# An antibody Fv against a bacterial DUF3489 protein

A lysine on a helix, with alanines and a leucine for neighbours, marked the site this antibody Fv covered on a bacterial DUF3489 domain-containing protein. All structures and outcomes here were computed predictions, not measurements.

Target: MASEKIEVENVNHPGKTNRVDAAKYRAARAAMLKLLPKKAPGMTQHEMMVAMRDALPESLFPGTTTSWWMKTVQLDLEAKGLVVREATKPLRWRKK

Starting binder: VH: QVQLQESGPGLVKPSQTLSLTCSFSGFSSNTSRYGVGWIRQPSGKGLEWLAYIFKYGDTDYNPSLKSRLTISKDTSKNQVSLKITSVTAADTAVYFCARWDIFYIDYWGQGTLVTVSS VL: DIQMTQSTSSLSASVGDRVTITCRASQRISILLAWYQQKPGKAVKLLIYYASLLRSGVPSRFSGSGSGTDYTLTISSLQQEDFATYFCQQALTDPVTFGQGTKLEIK

Numbering runs sequentially along each chain, not by an antibody scheme. Binder residues are labelled heavy or light, and all others are the target's.

At the start, heavy Y52, heavy F54 and heavy I102 surrounded that lysine, K34. Heavy CDR2 reached the loop around P37, while the light chain met R26, A27, P57 and L60.

## Heavy W100Q + heavy F103L

Heavy W100 grazed K34, and heavy F103 lay on A30 and A31. In the prediction, this mutant seemed to bind far more strongly than the start, and it became the running best.

Heavy Q100 still only grazed K34, heavy L103 kept A30, and heavy CDR1 gained contacts with L35, D54 and A55. Leucine may have fitted the alanine surface more easily, though neither edit was tested alone.

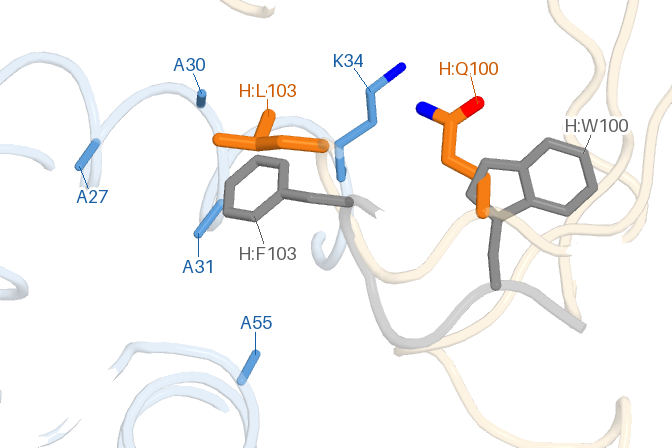
Heavy F103L and heavy W100Q near A30, A31 and K34, with old side chains gray, new ones orange and target residues blue. Here and below, any dashes link polar atoms that lie close in one sampled model; a bond that most other predictions lack is treated as absent in the text.

## Heavy Y56I + light L53Q + light D94W

Heavy Y56 rested on P37, light L53 on P57, and light D94 formed a salt bridge with K34. The modelled complex held far less tightly than the running best.

Light Q53 hydrogen-bonded to S59, but heavy I56 lost steady contact and light W94 only brushed K34. One hydrogen bond probably could not replace two proline contacts and a charge pair.

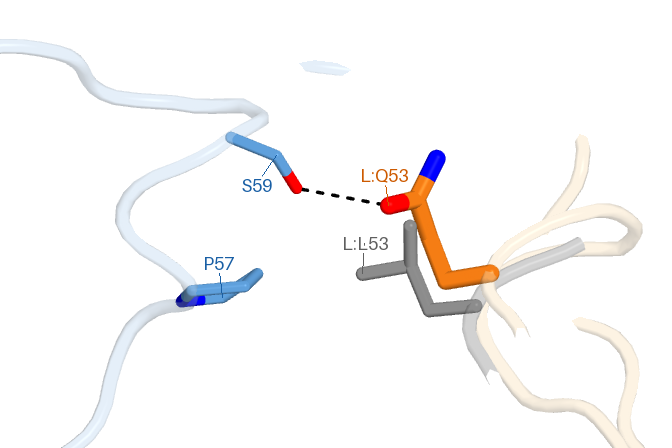
Light L53Q beside target P57 and S59.

## Heavy I102V + heavy L103F + light S30D

Heavy I102 sat among A31, K34, L35 and A55, and heavy L103 on A30. Light S30 touched A23 and hydrogen-bonded to E4 and R26. The predicted interface was likely worse than that of the running best.

Heavy V102 kept only K34 and A55, heavy F103 spread onto A31 and K34, and light D30 paired with R26. The returning ring may have disturbed its neighbour's packing.

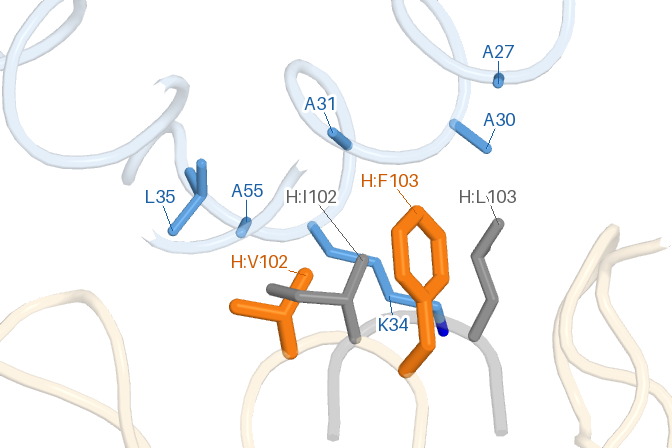
Heavy I102V and heavy L103F against target A30, A31, K34, L35 and A55.

## Heavy D58K + heavy I102V + light L92Y

Heavy D58 skimmed L36, P37 and K38, heavy I102 occupied its four-residue patch, and light L92 leaned on R26. Predicted binding moved downward.

Heavy V102 kept the whole patch, but light Y92 lost R26. Heavy K58 reached P37 and the K34 backbone while approaching K95. Repulsion between lysines and the lost light-chain contact were both plausible costs.

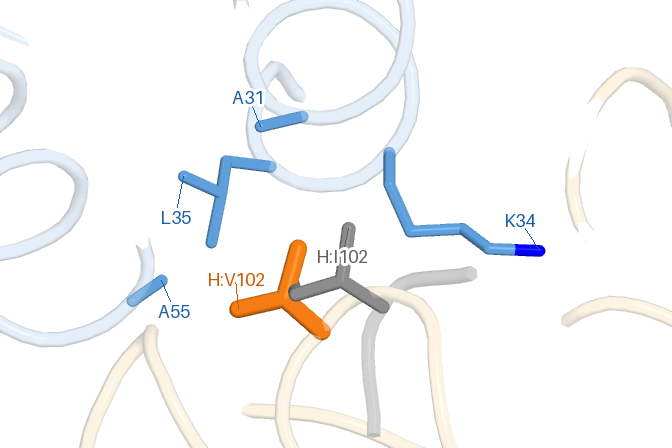
Heavy I102V among target A31, K34, L35 and A55.

## Heavy S32P + heavy I102V

Heavy S32 touched L35, part of the patch under heavy I102. With these edits the predicted affinity rose, and the mutant became the running best.

Heavy P32 now lay on M43, and heavy V102 retained the isoleucine's partners. Proline may have stiffened the loop while offering methionine a nonpolar surface, but its share of the gain was not isolated.

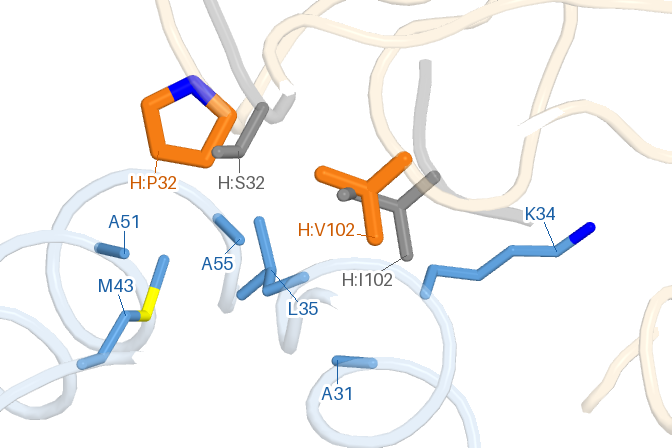
Heavy I102V and heavy S32P with target A31, K34, L35, M43 and A55.

## Heavy T59R + light D94W

Heavy T59 just reached K38, and light D94 paired with K34. Binding was predicted to be impaired.

Heavy R59 found no stable partner, and light W94 gave up the salt bridge. Making the binder more positive probably suited this lysine-bearing surface poorly.

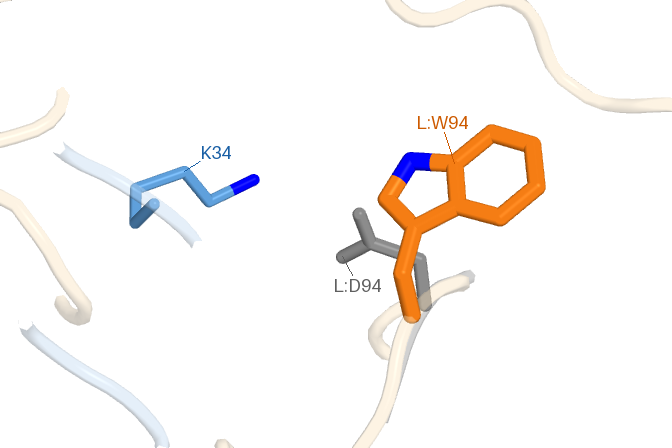
Light D94W beside target K34.

## Heavy V102M + heavy L103M + light I31Y

Heavy V102 held its patch, heavy L103 touched A30 and K34, and light I31 met A23. The modelled mutant seemed to bind about as strongly as the running best, which was retained.

Heavy M102 and light Y31 kept the same partners, while heavy M103 kept only K34. These positions apparently tolerated some variation in hydrophobic shape.

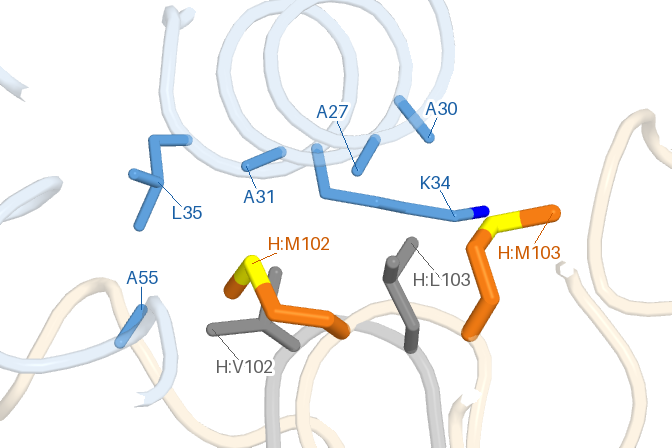
Heavy V102M and heavy L103M over target A30, A31, K34, L35 and A55.

## Heavy Y56P + heavy V102I

Heavy Y56 spanned P37 and M43, and heavy V102 contacted A31, K34, L35 and A55. The complex was expected to hold less tightly than the running best.

Heavy I102 reproduced the valine's contacts, whereas heavy P56 made no lasting ones and heavy D58 stopped packing against K38. The proline was the likelier cause, perhaps by reshaping CDR2.

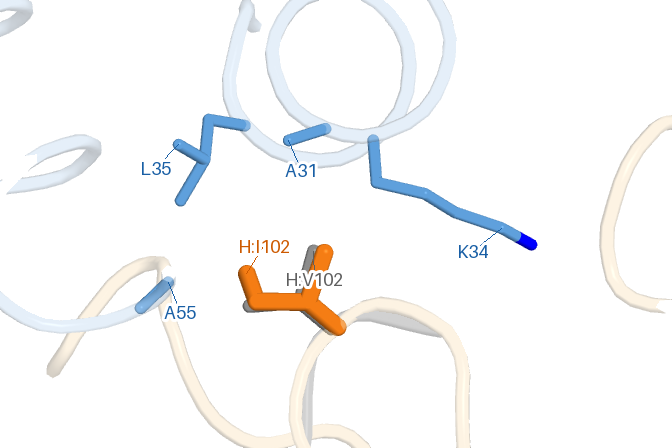
Heavy V102I among target A31, K34, L35 and A55.

## Heavy Y56R + light S30D

Heavy Y56 covered P37 and M43, while light S30 skirted A22, A23 and R26. The computed interface was likely on a par with the running best, and the edits were not kept.

Heavy R56 lost the ring's packing and neared the like-charged R92. Light D30 touched A23 and bridged to R26, albeit close to E4. Gains and losses may have cancelled.

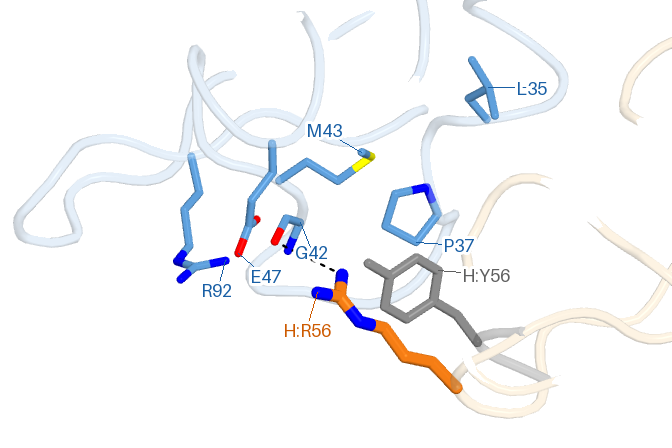
Heavy Y56R near target P37, M43 and R92.

## Heavy P32K + light D94N

Heavy P32 lay on M43, and light D94 bridged to K34. The predicted direction for binding was downward.

Heavy K32 still reached M43, and light N94 hydrogen-bonded to K34. Both partners survived, so a looser loop or the more positive charge may have been responsible.

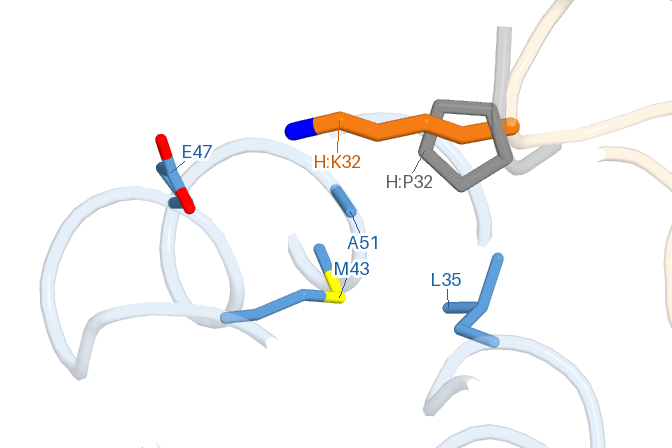
Heavy P32K near target L35, M43 and E47.

## Heavy Y52R + heavy L103H + light L32V

Heavy Y52 packed against and hydrogen-bonded to K34, heavy L103 touched A30 and K34, and light L32 covered R26 and A27. With these edits, predicted affinity fell sharply.

The binder could not be placed reliably, so no contacts explained the loss. Arginine beside a lysine and polar histidine on alanine were reasonable suspects.

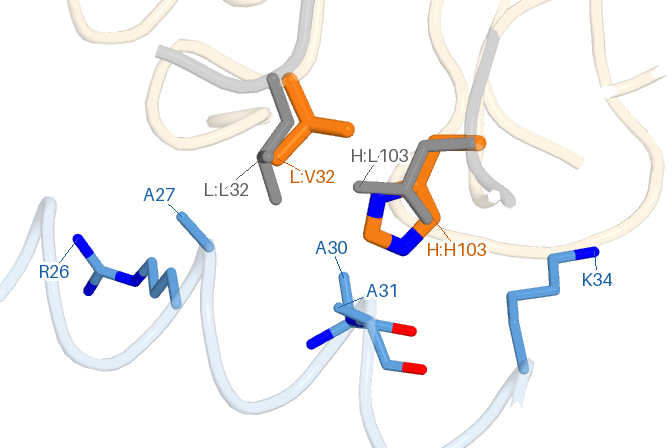
Heavy L103H and light L32V, laid onto the earlier design's pose, near target R26, A27, A30 and K34.

## Heavy G35L + heavy F54N + heavy Q100W

Heavy G35 had no regular target contact, while heavy F54 and heavy Q100 brushed K34. Modelled binding improved, making this mutant the running best.

The new side chains made only glancing contacts: heavy L35 and heavy W100 with K34, heavy N54 with L36. Elsewhere, backbone hydrogen bonds formed from heavy V102 to K34 and from heavy T59 to K38, although light D94 lost its salt bridge. The benefit was probably indirect, through repositioned loops.

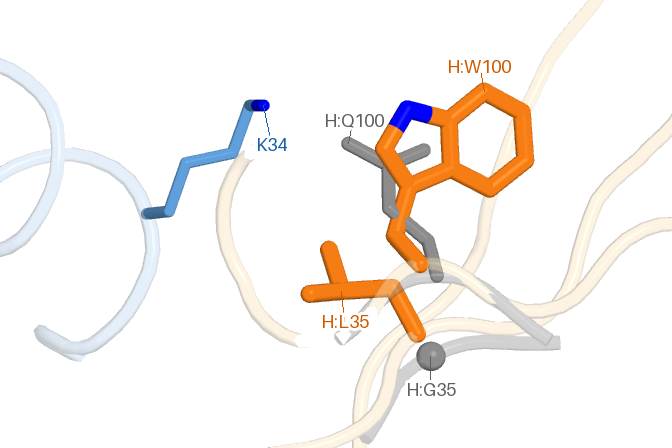
Heavy Q100W and heavy G35L around target K34.

## Heavy N54W + heavy W100E + light L32S

Heavy N54 grazed L36, heavy W100 grazed K34, and light L32 rested on R26 and A27. In the prediction, the mutant seemed to bind less strongly than the running best.

Heavy W54 hydrogen-bonded to the K34 backbone and heavy E100 paired with its charge, but light S32 scarcely reached the helix. Heavy Y52 also lost its packing on K34, and heavy V102 its backbone bond. These losses apparently outweighed the new polar contacts.

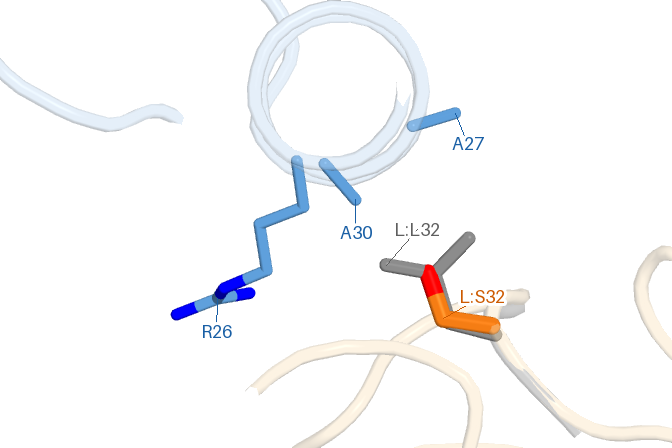
Light L32S facing target R26, A27 and A30.

## Heavy R33P + heavy L103D

Heavy R33 lightly touched target L35 and D54, and heavy L103 covered A30 and A31. The predicted complex held far less tightly than the running best.

Heavy P33 skimmed target L35, while heavy D103 kept A30 and bridged to K34. Heavy P32 lost M43, and heavy V102 lost target L35 and its backbone bond. A carboxylate on the alanine surface was probably costly, and consecutive prolines may have distorted CDR1.

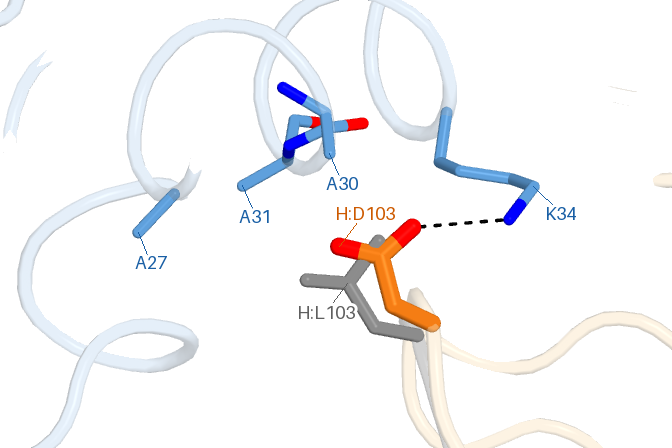
Heavy L103D against target A30, A31 and K34.

## Heavy L35G + heavy L103F

Heavy L35 just reached K34, and heavy L103 lay on both alanines. The computed interface was likely poorer than that of the running best.

Heavy G35 lost contact and heavy F103 extended onto K34, while heavy Y52's packing and heavy V102's backbone bond disappeared. Lost loop support, a crowding ring, or both could account for this.

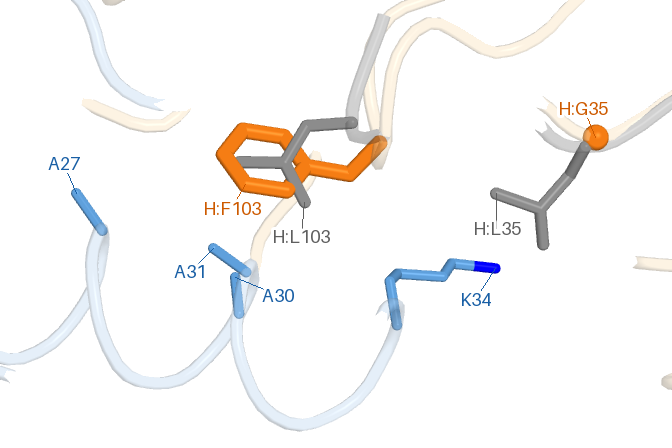
Heavy L103F and heavy L35G near target A30, A31 and K34.

## The best design and what the target wanted

The best design was the heavy G35L + heavy F54N + heavy Q100W mutant, predicted to bind far better than the start, with a confidently modelled interface. Its net edits, all heavy, were S32P + G35L + F54N + I102V + F103L.

Final binder: VH: QVQLQESGPGLVKPSQTLSLTCSFSGFSSNTPRYLVGWIRQPSGKGLEWLAYINKYGDTDYNPSLKSRLTISKDTSKNQVSLKITSVTAADTAVYFCARWDVLYIDYWGQGTLVTVSS VL: DIQMTQSTSSLSASVGDRVTITCRASQRISILLAWYQQKPGKAVKLLIYYASLLRSGVPSRFSGSGSGTDYTLTISSLQQEDFATYFCQQALTDPVTFGQGTKLEIK

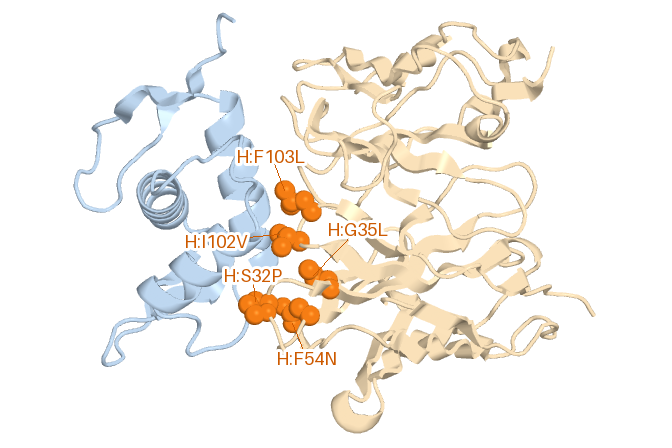
The final complex, with the target pale blue, the binder pale orange and side chains that differ from the start as orange spheres.

The predictions favored nonpolar packing around K34. At the centre, they suited a hydrophobic side chain such as valine at heavy 102, against target A31, K34, L35 and A55, with leucine at heavy 103 on the alanines and heavy Y52 alongside the lysine. Leucine at heavy 35 may have supported this arrangement.

Around that core, heavy P32 and heavy Y56 covered M43 and P37, while heavy D58, heavy T59 and heavy D60 gave K38 polar and acidic partners. Light L32 and light L92 packed against R26, light Y50 and light L53 covered P57 and L60, and light R28 paired with E4.

Although edits always came in groups, the predictions disfavored aromatic or charged residues at heavy 103, smaller ones at light 32, added positive charge at heavy 52, 58 or 59, and replacement of light D94. They did not reward new salt bridges to K34 when the surrounding packing was lost.